Our target is a SnoaL-like polyketide cyclase from Gammaproteobacteria, and this is its sequence, possibly one domain of the protein: MRRGSLVSRFALALAVLTVGGSVSAHESDNRQRAAIWYEAFSKHDPDLLGTVLADDWYETPSAERGGKQTAMKLLVSLTTVFPDFYIEVQDMIQEGNKVVVRSHITGTHIHPFLGFPARKGKLSIQAIDIHEFKDGRIVHTWHSEDWMTGLRQLGVLPSDPPSHD
The binder is an 86-residue minibinder, and it starts out like this: MSEEARRRAAEIVIFLVENPDATPEQIRELVREVLADFGFTVEEAIEKLRNSEEFKGLPLTDDQLLAVIFVRMYQNIDAFIKQLRE

The two are predicted to dock like this:
């Protein structure tokens, strides 16, 4: 099986899906495109991620340099630290050229992270992303990810004490 | 976001990409360089967090608070710098 063929067939299938979405529900194409982001991270497939991003894609808080290649490398880095890294889409709302995605990120910590040894902790955090589209590609993404909860789950920080409620 | 904050936020992401298994010393050096641009030392930022309502009374090490600083700068450097100035 040729790996280049697999990527090419998948990119072709995405283009066909996008055309189909435009014909039946013209606003839904960007939601379908945004879903590719989460599929790519969950399948650990940086080339799939690259199919939905503009070449000059950037993120806030920031990755100004490197364009979509920076996102693809970040995917590889995250899936190295968390080999079972997975993102479940929980909600997706489109307004104009933006798609807002609420998701749930999971993974098992088996490599050092932020200078702390792996403790096989389970990451389970919420995230909200805003993807801005131009010409059917994501050009900019805003992230908000609950890494403070993640640090507690991974044992970097102690667990919260019981609530007094 | 200021030009300096945006540039430093980009450096934090690139650091994560290039150093998934970074040591505490590497993280401290990056944090030191970033905070210096905004007029803070690592020690000041650690002490501010240790005395905050969120963390006071918890027996956190400097390395644990350094991880919080790193994550907060990664998530939103402008908001974190504003927190330090309060």
């Amino acid at each position: 099986m040729r790996r280049g063929s697999l990527v090419s067939r998948f990119a072709l299938a995405l283009a066909v899906l996008t055309v189909g979405g435009s014909v039946s529900a013209h606003e839904s194409d960007n939601r379908q495109r945004a879903a590719i982001w989460y599929e790519a991270f969950s399948k650990h497939d940086p080339d799939l991620l690259g199919t939905v991003l503009a070449d000059d894609w950037y993120e806030t808080p920031s990755a100004e340099r490197g364009g979509k290649q920076t996102a693809m490398k970040l995917l590889v880095s995250l899936t190295t630290v968390f080999p079972d890294f997975y993102i479940e889409v929980q909600d997706m709302i489109q307004e104009g050229n933006k798609v807002v995605v609420r998701s749930h990120i999971t993974g098992t910590h088996i490599h050092p992270f932020l200078g702390f040894p792996a403790r096989k902790g389970k990451l389970s955090i919420q995230a909200i992303d805003i993807h801005e589209f131009k010409d059917g590609r994501i050009v900019h993404t805003w992230h908000s990810e609950d890494w403070m909860t993640g640090l507690r789950q991974l044992g970097v920080l102690p667990s919260d004490p019981p609530s007094h409620d | 976001m200021s030009e300096e904050a945006r540039r430093r936020a980009a450096e934090i992401v690139i650091f994560l990409v290039e150093n998934p298994d970074a040591t505490p010393e590497q993280i401290r050096e990056l944090v030191r360089e970033v905070l210096a641009d905004f007029g803070f030392t690592v020690e000041e930022a650690i002490e501010k967090l240790r005395n905050s309502e969120e963390f006071k009374g918890l027996p956190l090490t400097d390395d644990q608070l350094l991880a919080v600083i790193f994550v907060r700068m990664y998530q939103n450097i402008d908001a974190f710098i504003k927190q330090l100035r309060e």

The site is a largely greasy surface with charges around it. On the target's helices we have Lys73, Leu74, Ser77, Leu78 and Val81, then Trp147, Met148 and Leu151. Loops add Pro61 to Arg65, the stretch from His111 to Phe116, and a proline-rich segment from Val156 to Pro162. Glu59 and Glu145 sit on strands. The binder covers this mostly with its first and fourth helices, helped by the loops between. Everything I describe, structures and changes in binding alike, is a computed prediction; nothing here has been measured.

The first mutant is p.Val13Tyr/p.Val17Gln/p.Pro20Val/p.Tyr74Ile. In the binder's first helix, Val13 grazes target Glu59 and Thr70, while Val17 sits against Lys73 and Leu74. Pro20, in the loop that follows, lightly meets Ser77, Val81, Pro112 and Phe113. Tyr74, in helix 4, brushes Pro61, Glu145 and Trp147. Predicted affinity is lower than the starting design's, so the start remains the running best. The model settles on no reliable placement, so there are no new contacts to read. One plausible factor is Gln17, which puts a polar side chain where valine met Leu74.

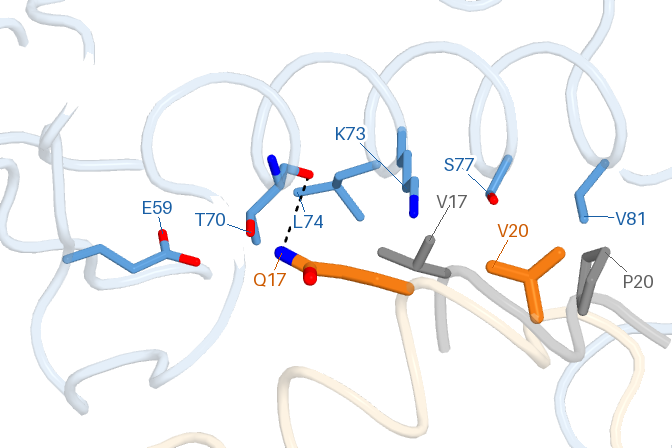
Close-up of p.Pro20Val and p.Val17Gln, with the old side chains in gray, the new ones in orange and target residues including Lys73, Leu74, Ser77 and Val81 in blue. The close-ups each come from a single predicted structure, whose polar contacts are dashed; some don't hold up in repeat predictions, and the text doesn't count them.

Next comes p.Ala10Glu/p.Thr23Val/p.Ala67Glu/p.Gln75Glu. Ala10 lies lightly near target Ser62, Ala63 and Glu64, and Thr23 only skims Gly115. In helix 4, Ala67 rests on Leu114, and the Gln75 side chain hydrogen-bonds to the backbone of Glu145. This mutant is predicted to impair binding severely, and the start stays in place. Again the pose is too uncertain to interpret. Charge is a likely problem: the new glutamates bring negative charge towards Glu64 and Glu145, and against greasy Leu114.

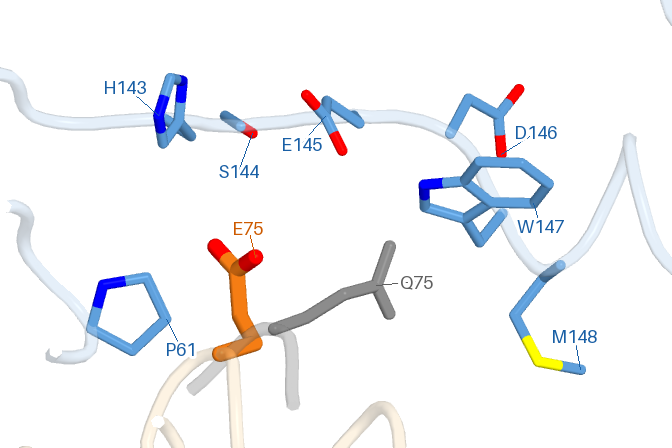
Close-up of p.Gln75Glu, laid onto the earlier design's pose, near target residues Glu145, Trp147 and Met148.

The third mutant is p.Val13Phe/p.Leu58Tyr. Val13 has only that light touch on Glu59 and Thr70, and Leu58, in the loop before helix 4, has no steady partner on the target. The pair is expected to enhance affinity, and both replacements carry forward into a new running best. Phe13 now contacts Glu59, Ser62, Thr70 and Leu74, and Tyr58 lies against Pro158, Pro161 and Pro162. Probably the larger aromatic side chains simply cover more of the surface, though we can't divide the credit between them.

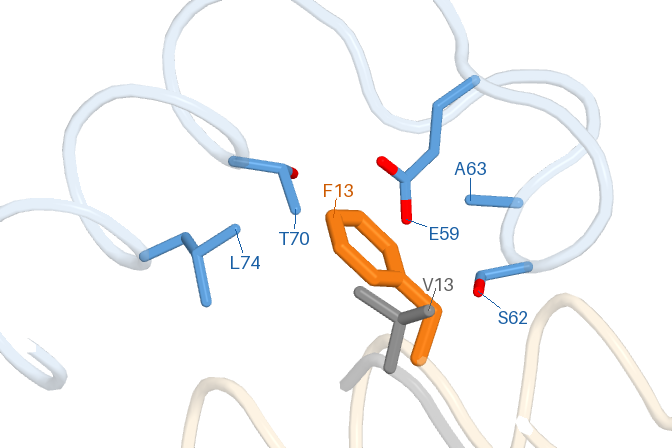
Close-up of p.Val13Phe beside target residues Glu59, Ser62, Thr70 and Leu74.

From there we try p.Pro20Met/p.Pro24Asp. Pro20 now rests on target Val81, and Pro24, at the start of helix 2, sits on Gly115. Predicted affinity is much lower, and the running best is unchanged. With no dependable pose, the contacts can't tell us why. Asp24 does swap a nonpolar residue for a charged one, which may be part of it.

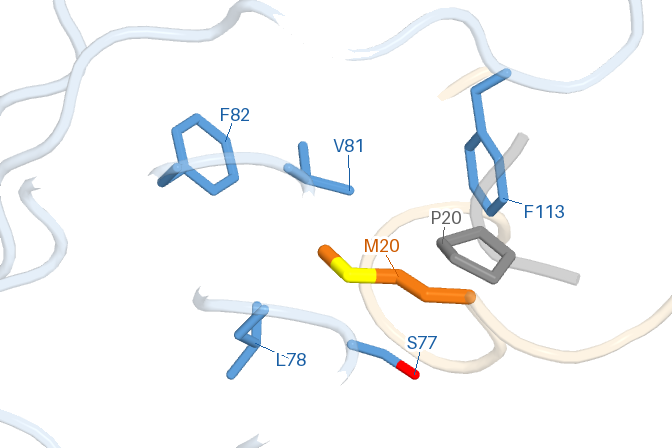
Close-up of p.Pro20Met near target residues Ser77, Leu78, Val81 and Phe113.

Now helix 4, with p.Gln64Arg/p.Gln75Met. Gln64 lies against target Phe116 while its side chain hydrogen-bonds to the backbone of Val156; Gln75 bonds to the backbone of Glu145. The double replacement is predicted to impair binding, and we keep the running best. Arg64 does well on paper, meeting Phe116 and Val156 and bonding to the backbones of Gly155 and Val156. Met75, though, can only brush Pro61, Glu145 and Trp147. Its side chain can't replace glutamine's hydrogen bond, and that may be the cost.

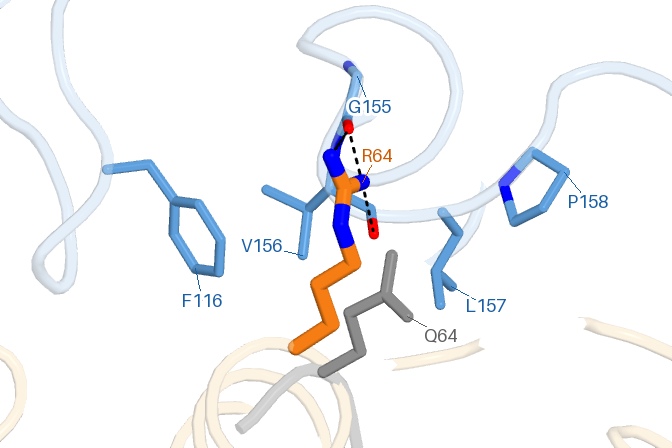
Close-up of p.Gln64Arg with target residues Phe116, Gly155 and Val156.

The following mutant is p.Arg6Trp/p.Tyr58Phe. Arg6, early in helix 1, has no steady target contact, and Tyr58 covers the three prolines, 158, 161 and 162. Predicted affinity is lower, so neither replacement is kept. Yet Trp6 gains contact with Ser62 and Ala63, and Phe58 gives up only Pro158. The contacts don't really explain this result.

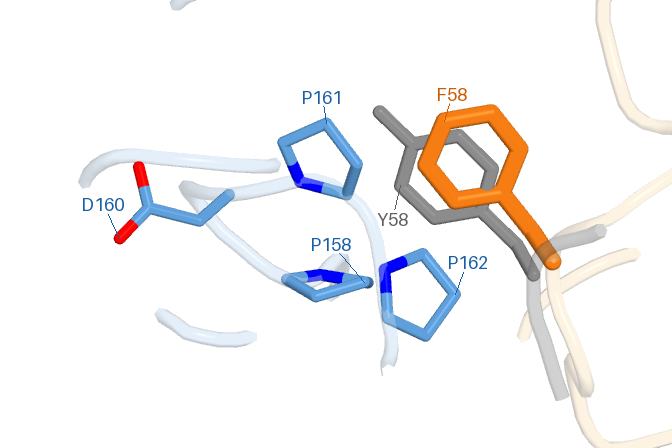
Close-up of p.Tyr58Phe beside target residues Pro158, Pro161 and Pro162.

Position 58 returns in p.Ile27Leu/p.Tyr58His. Ile27, in helix 2, packs against target Leu114, and Tyr58 is still on its prolines. Predicted affinity is essentially unchanged, and the running best stays. Leu27 has no steady contact and His58 keeps only Pro162, so one might expect a loss. Pro20 does pick up His111, which could offset a little of it, but that is a guess.

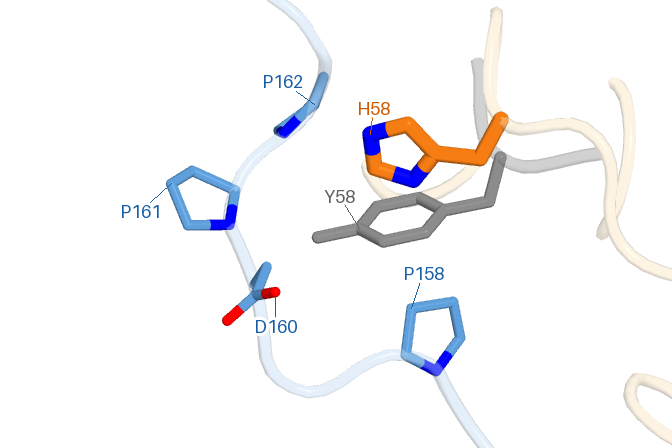
Close-up of p.Tyr58His near target residues Pro158, Pro161 and Pro162.

Then p.Pro20His/p.Gln64Ile. Pro20 packs on target Val81; Gln64 has Phe116 and its bond to the backbone of Val156. Binding is predicted to be far weaker, and the running best holds. There is no trustworthy pose, but isoleucine's side chain cannot make Gln64's hydrogen bond, which is a reasonable suspect.

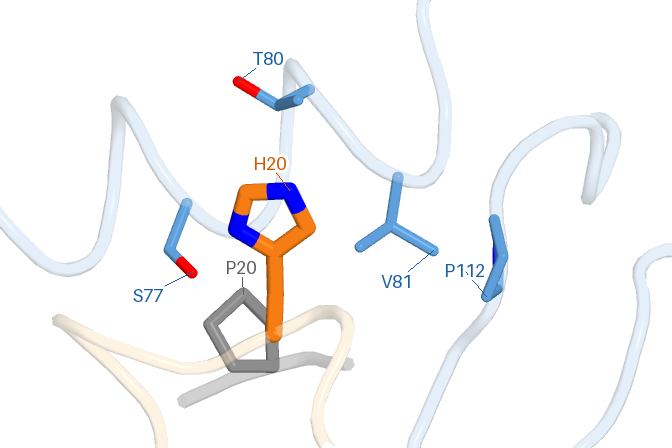
Close-up of p.Pro20His with target residues Ser77, Val81 and Pro112.

The same isoleucine appears with a different partner in p.Arg6Ser/p.Gln64Ile. Arg6 makes no steady contact, and Gln64 has the contacts I've just described. Here too, predicted affinity is much lower, and nothing is carried forward. The placement is again unreliable. Two large losses sharing Ile64 make the missing hydrogen bond more suspicious, though neither mutant tests it alone.

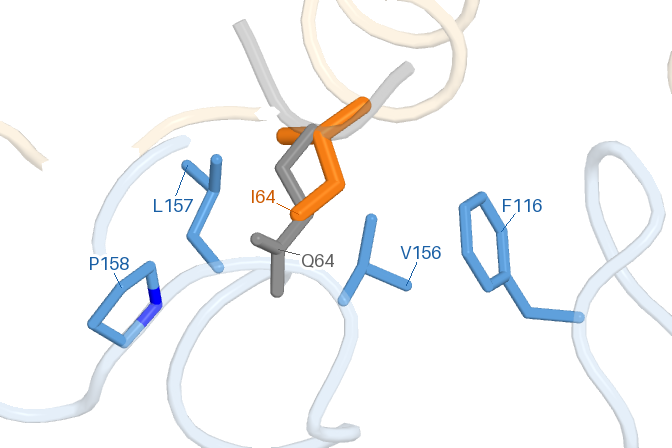
Close-up of p.Gln64Ile beside target residues Phe116, Val156 and Leu157.

Staying in helix 4, we take p.Phe70Ile/p.Tyr74His. Phe70 packs on target Leu114, while Tyr74 just brushes Pro61, Glu145 and Trp147. This mutant is predicted to improve binding, and both replacements join the running best. Ile70 now barely reaches Leu114, but His74 settles on Pro61, and Phe13 extends to Phe113 and Leu114. Perhaps the smaller side chain at 70 leaves Phe13 more room at Leu114. On the other side of the ledger, Val17 loses Leu74 and Pro24 loses its firm hold on Gly115.

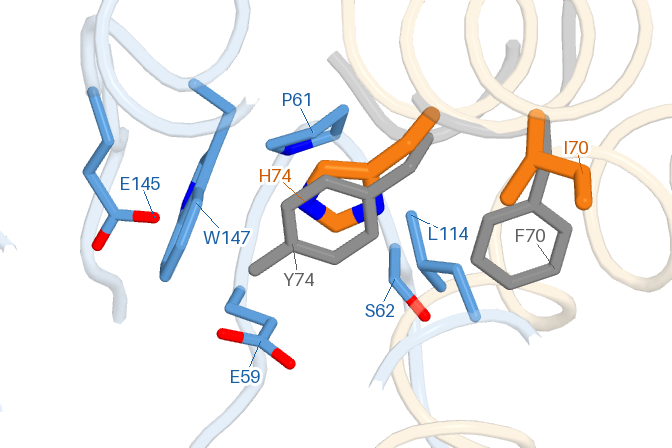
Close-up of p.Tyr74His and p.Phe70Ile with target residues Pro61, Leu114 and Trp147.

Back to helix 1 and its loop, with p.Glu11Ser/p.Val17Ile/p.Glu18Asn/p.Pro20Ser. Glu11 skims Ser62, Ala63 and Glu64 of the target. Val17 packs on Ser77 and Leu78, Glu18 forms a salt bridge with Lys73 and also touches Ser77, and Pro20 rests on Val81. Together they are expected to enhance affinity, and all four are carried forward. Ser11 sits on Ala63. Ile17 spans Leu74, Ser77, Leu78 and Phe113. Asn18 gives up the salt bridge but hydrogen-bonds to Ser77, and Ser20 touches only lightly. The extra greasy contact from Ile17 is a likely contributor, not a proven one.

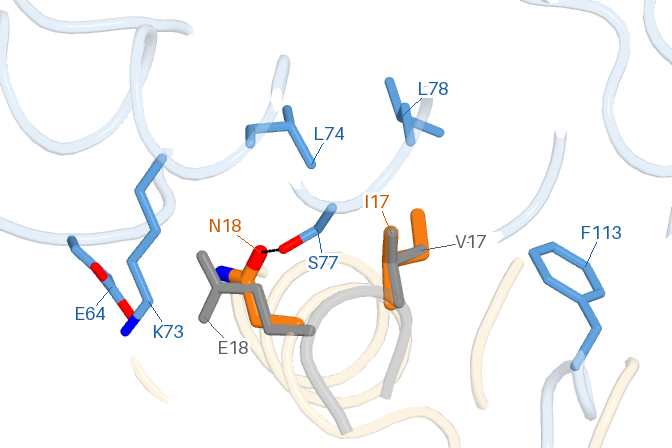
Close-up of p.Val17Ile and p.Glu18Asn near target residues Lys73, Leu74, Ser77 and Phe113.

The next pair is p.Ile14Thr/p.Pro24Ala. Ile14 packs on target Leu74, and Pro24 barely meets Gly115. Predicted affinity stays about level, so the running best is retained. Thr14 keeps the Leu74 contact, which may be why so little changes; Ala24 has no steady contact.

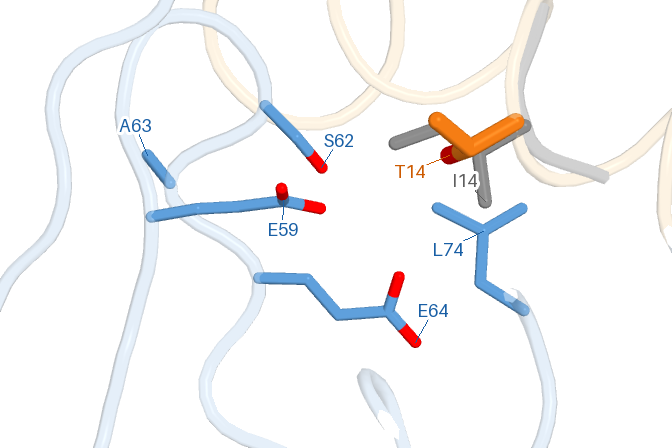
Close-up of p.Ile14Thr beside target residues Ser62, Glu64 and Leu74.

In p.Ile12Leu/p.Arg72Leu, Ile12 has no steady contact and Arg72 just grazes target Met148. The prediction shows no meaningful difference, and neither replacement is adopted. Leu12 still touches nothing steadily and Leu72 still only grazes Met148, so both positions probably lie at the margin of the interface.

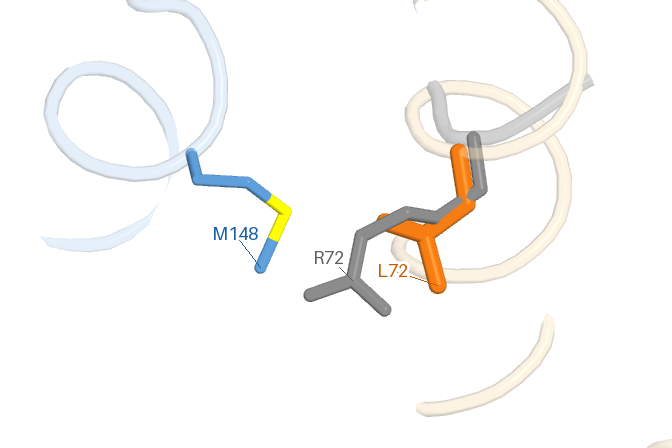
Close-up of p.Arg72Leu near target residue Met148.

Helix 1 takes most of the changes in p.Arg7Ser/p.Ala10Gly/p.Phe13Leu/p.Ala22Val. Arg7 packs on target Ser62, with Arg65's like charge nearby. Ala10 lightly touches Pro61 and Ser62, Phe13 holds Phe113, Leu114 and Trp147, and Ala22 skims Gly115. Predicted affinity is much lower, and the running best survives intact. Leu13 retains only Leu114, and Ser7 and Gly10 touch lightly. Losing the aromatic ring at 13, and its contacts with two aromatic target residues, is a plausible cause, but four replacements move together.

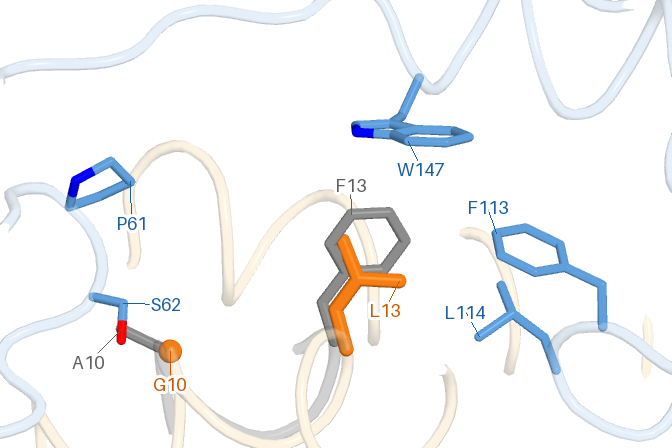
Close-up of p.Phe13Leu and p.Ala10Gly with target residues Ser62, Phe113, Leu114 and Trp147.

And then p.Ala10Ser/p.Ser11Asn/p.Ile14Thr/p.His74Lys. Ala10 brushes Pro61 and Ser62, Ser11 sits on Ala63, Ile14 on Leu74, and His74 on Pro61, all on the target. Predicted affinity is about the same, so the running best stands. Ser10 packs on Ser62 and its backbone hydrogen-bonds there, Asn11 moves to Glu64, and Thr14 keeps Leu74. Lys74 forms a salt bridge with Glu145, but Gln75 loses its bond to that residue's backbone. Those two changes may roughly cancel.

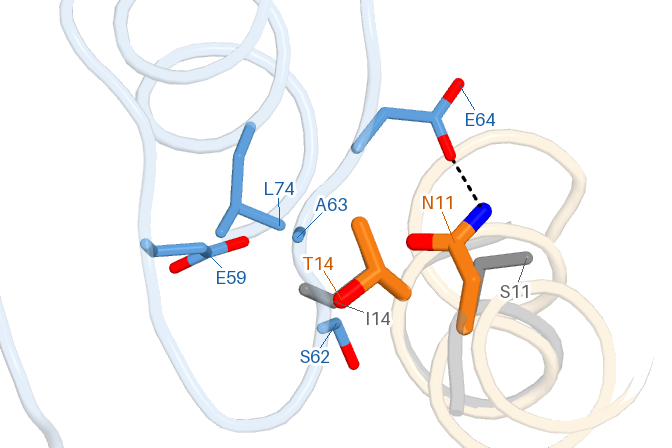
Close-up of p.Ser11Asn and p.Ile14Thr near target residues Ala63, Glu64 and Leu74.

That leaves the mutant with Ser11, Ile17, Asn18 and Ser20, built on Phe13, Tyr58, Ile70 and His74, as the best overall. Its predicted affinity is much higher than the starting design's, and its modelled interface is confident. Here is its sequence: MSEEARRRAASIFIFLINNSDATPEQIRELVREVLADFGFTVEEAIEKLRNSEEFKGYPLTDDQLLAVIIVRMHQNIDAFIKQLRE

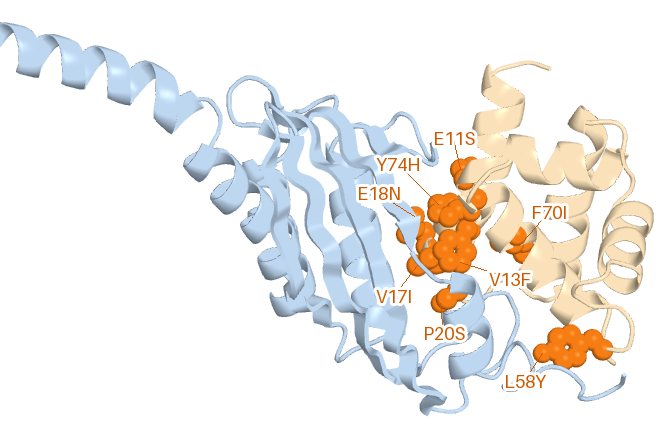
The whole final complex, with the target in pale blue, the binder in pale orange, and the side chains that differ from the start as orange spheres.

So what does this target want from a binder? The predictions favor a greasy first helix: phenylalanine at 13, to reach Phe113, Leu114 and Trp147, and isoleucine at 17, against Leu74, Leu78 and Phe113. Position 14 needs only to keep touching Leu74, and threonine appears to serve as well as isoleucine. At 18, asparagine works in the best design, bonding to Ser77.

In helix 4, keep glutamine at 64, where both isoleucine mutants fare very badly and the arginine one also loses. Glutamine at 75 looks worth keeping for its bond to the backbone of Glu145, though its replacements were never tested alone. Histidine at 74 suits Pro61, and lysine there is tolerated in company. Tyrosine at 58 fits the proline-rich segment and, in the final model, also hydrogen-bonds to the backbone of Asp160; histidine may do nearly as well.

As for what to avoid, the predictions warn against adding negative charge near Glu64, Glu145 or Leu114, and against trimming the aromatic side chain at 13. Position 20 calls for caution: valine, methionine and histidine all appear in losing mutants, while serine sits in the best design. Each came with other replacements, so that remains a lead rather than a rule.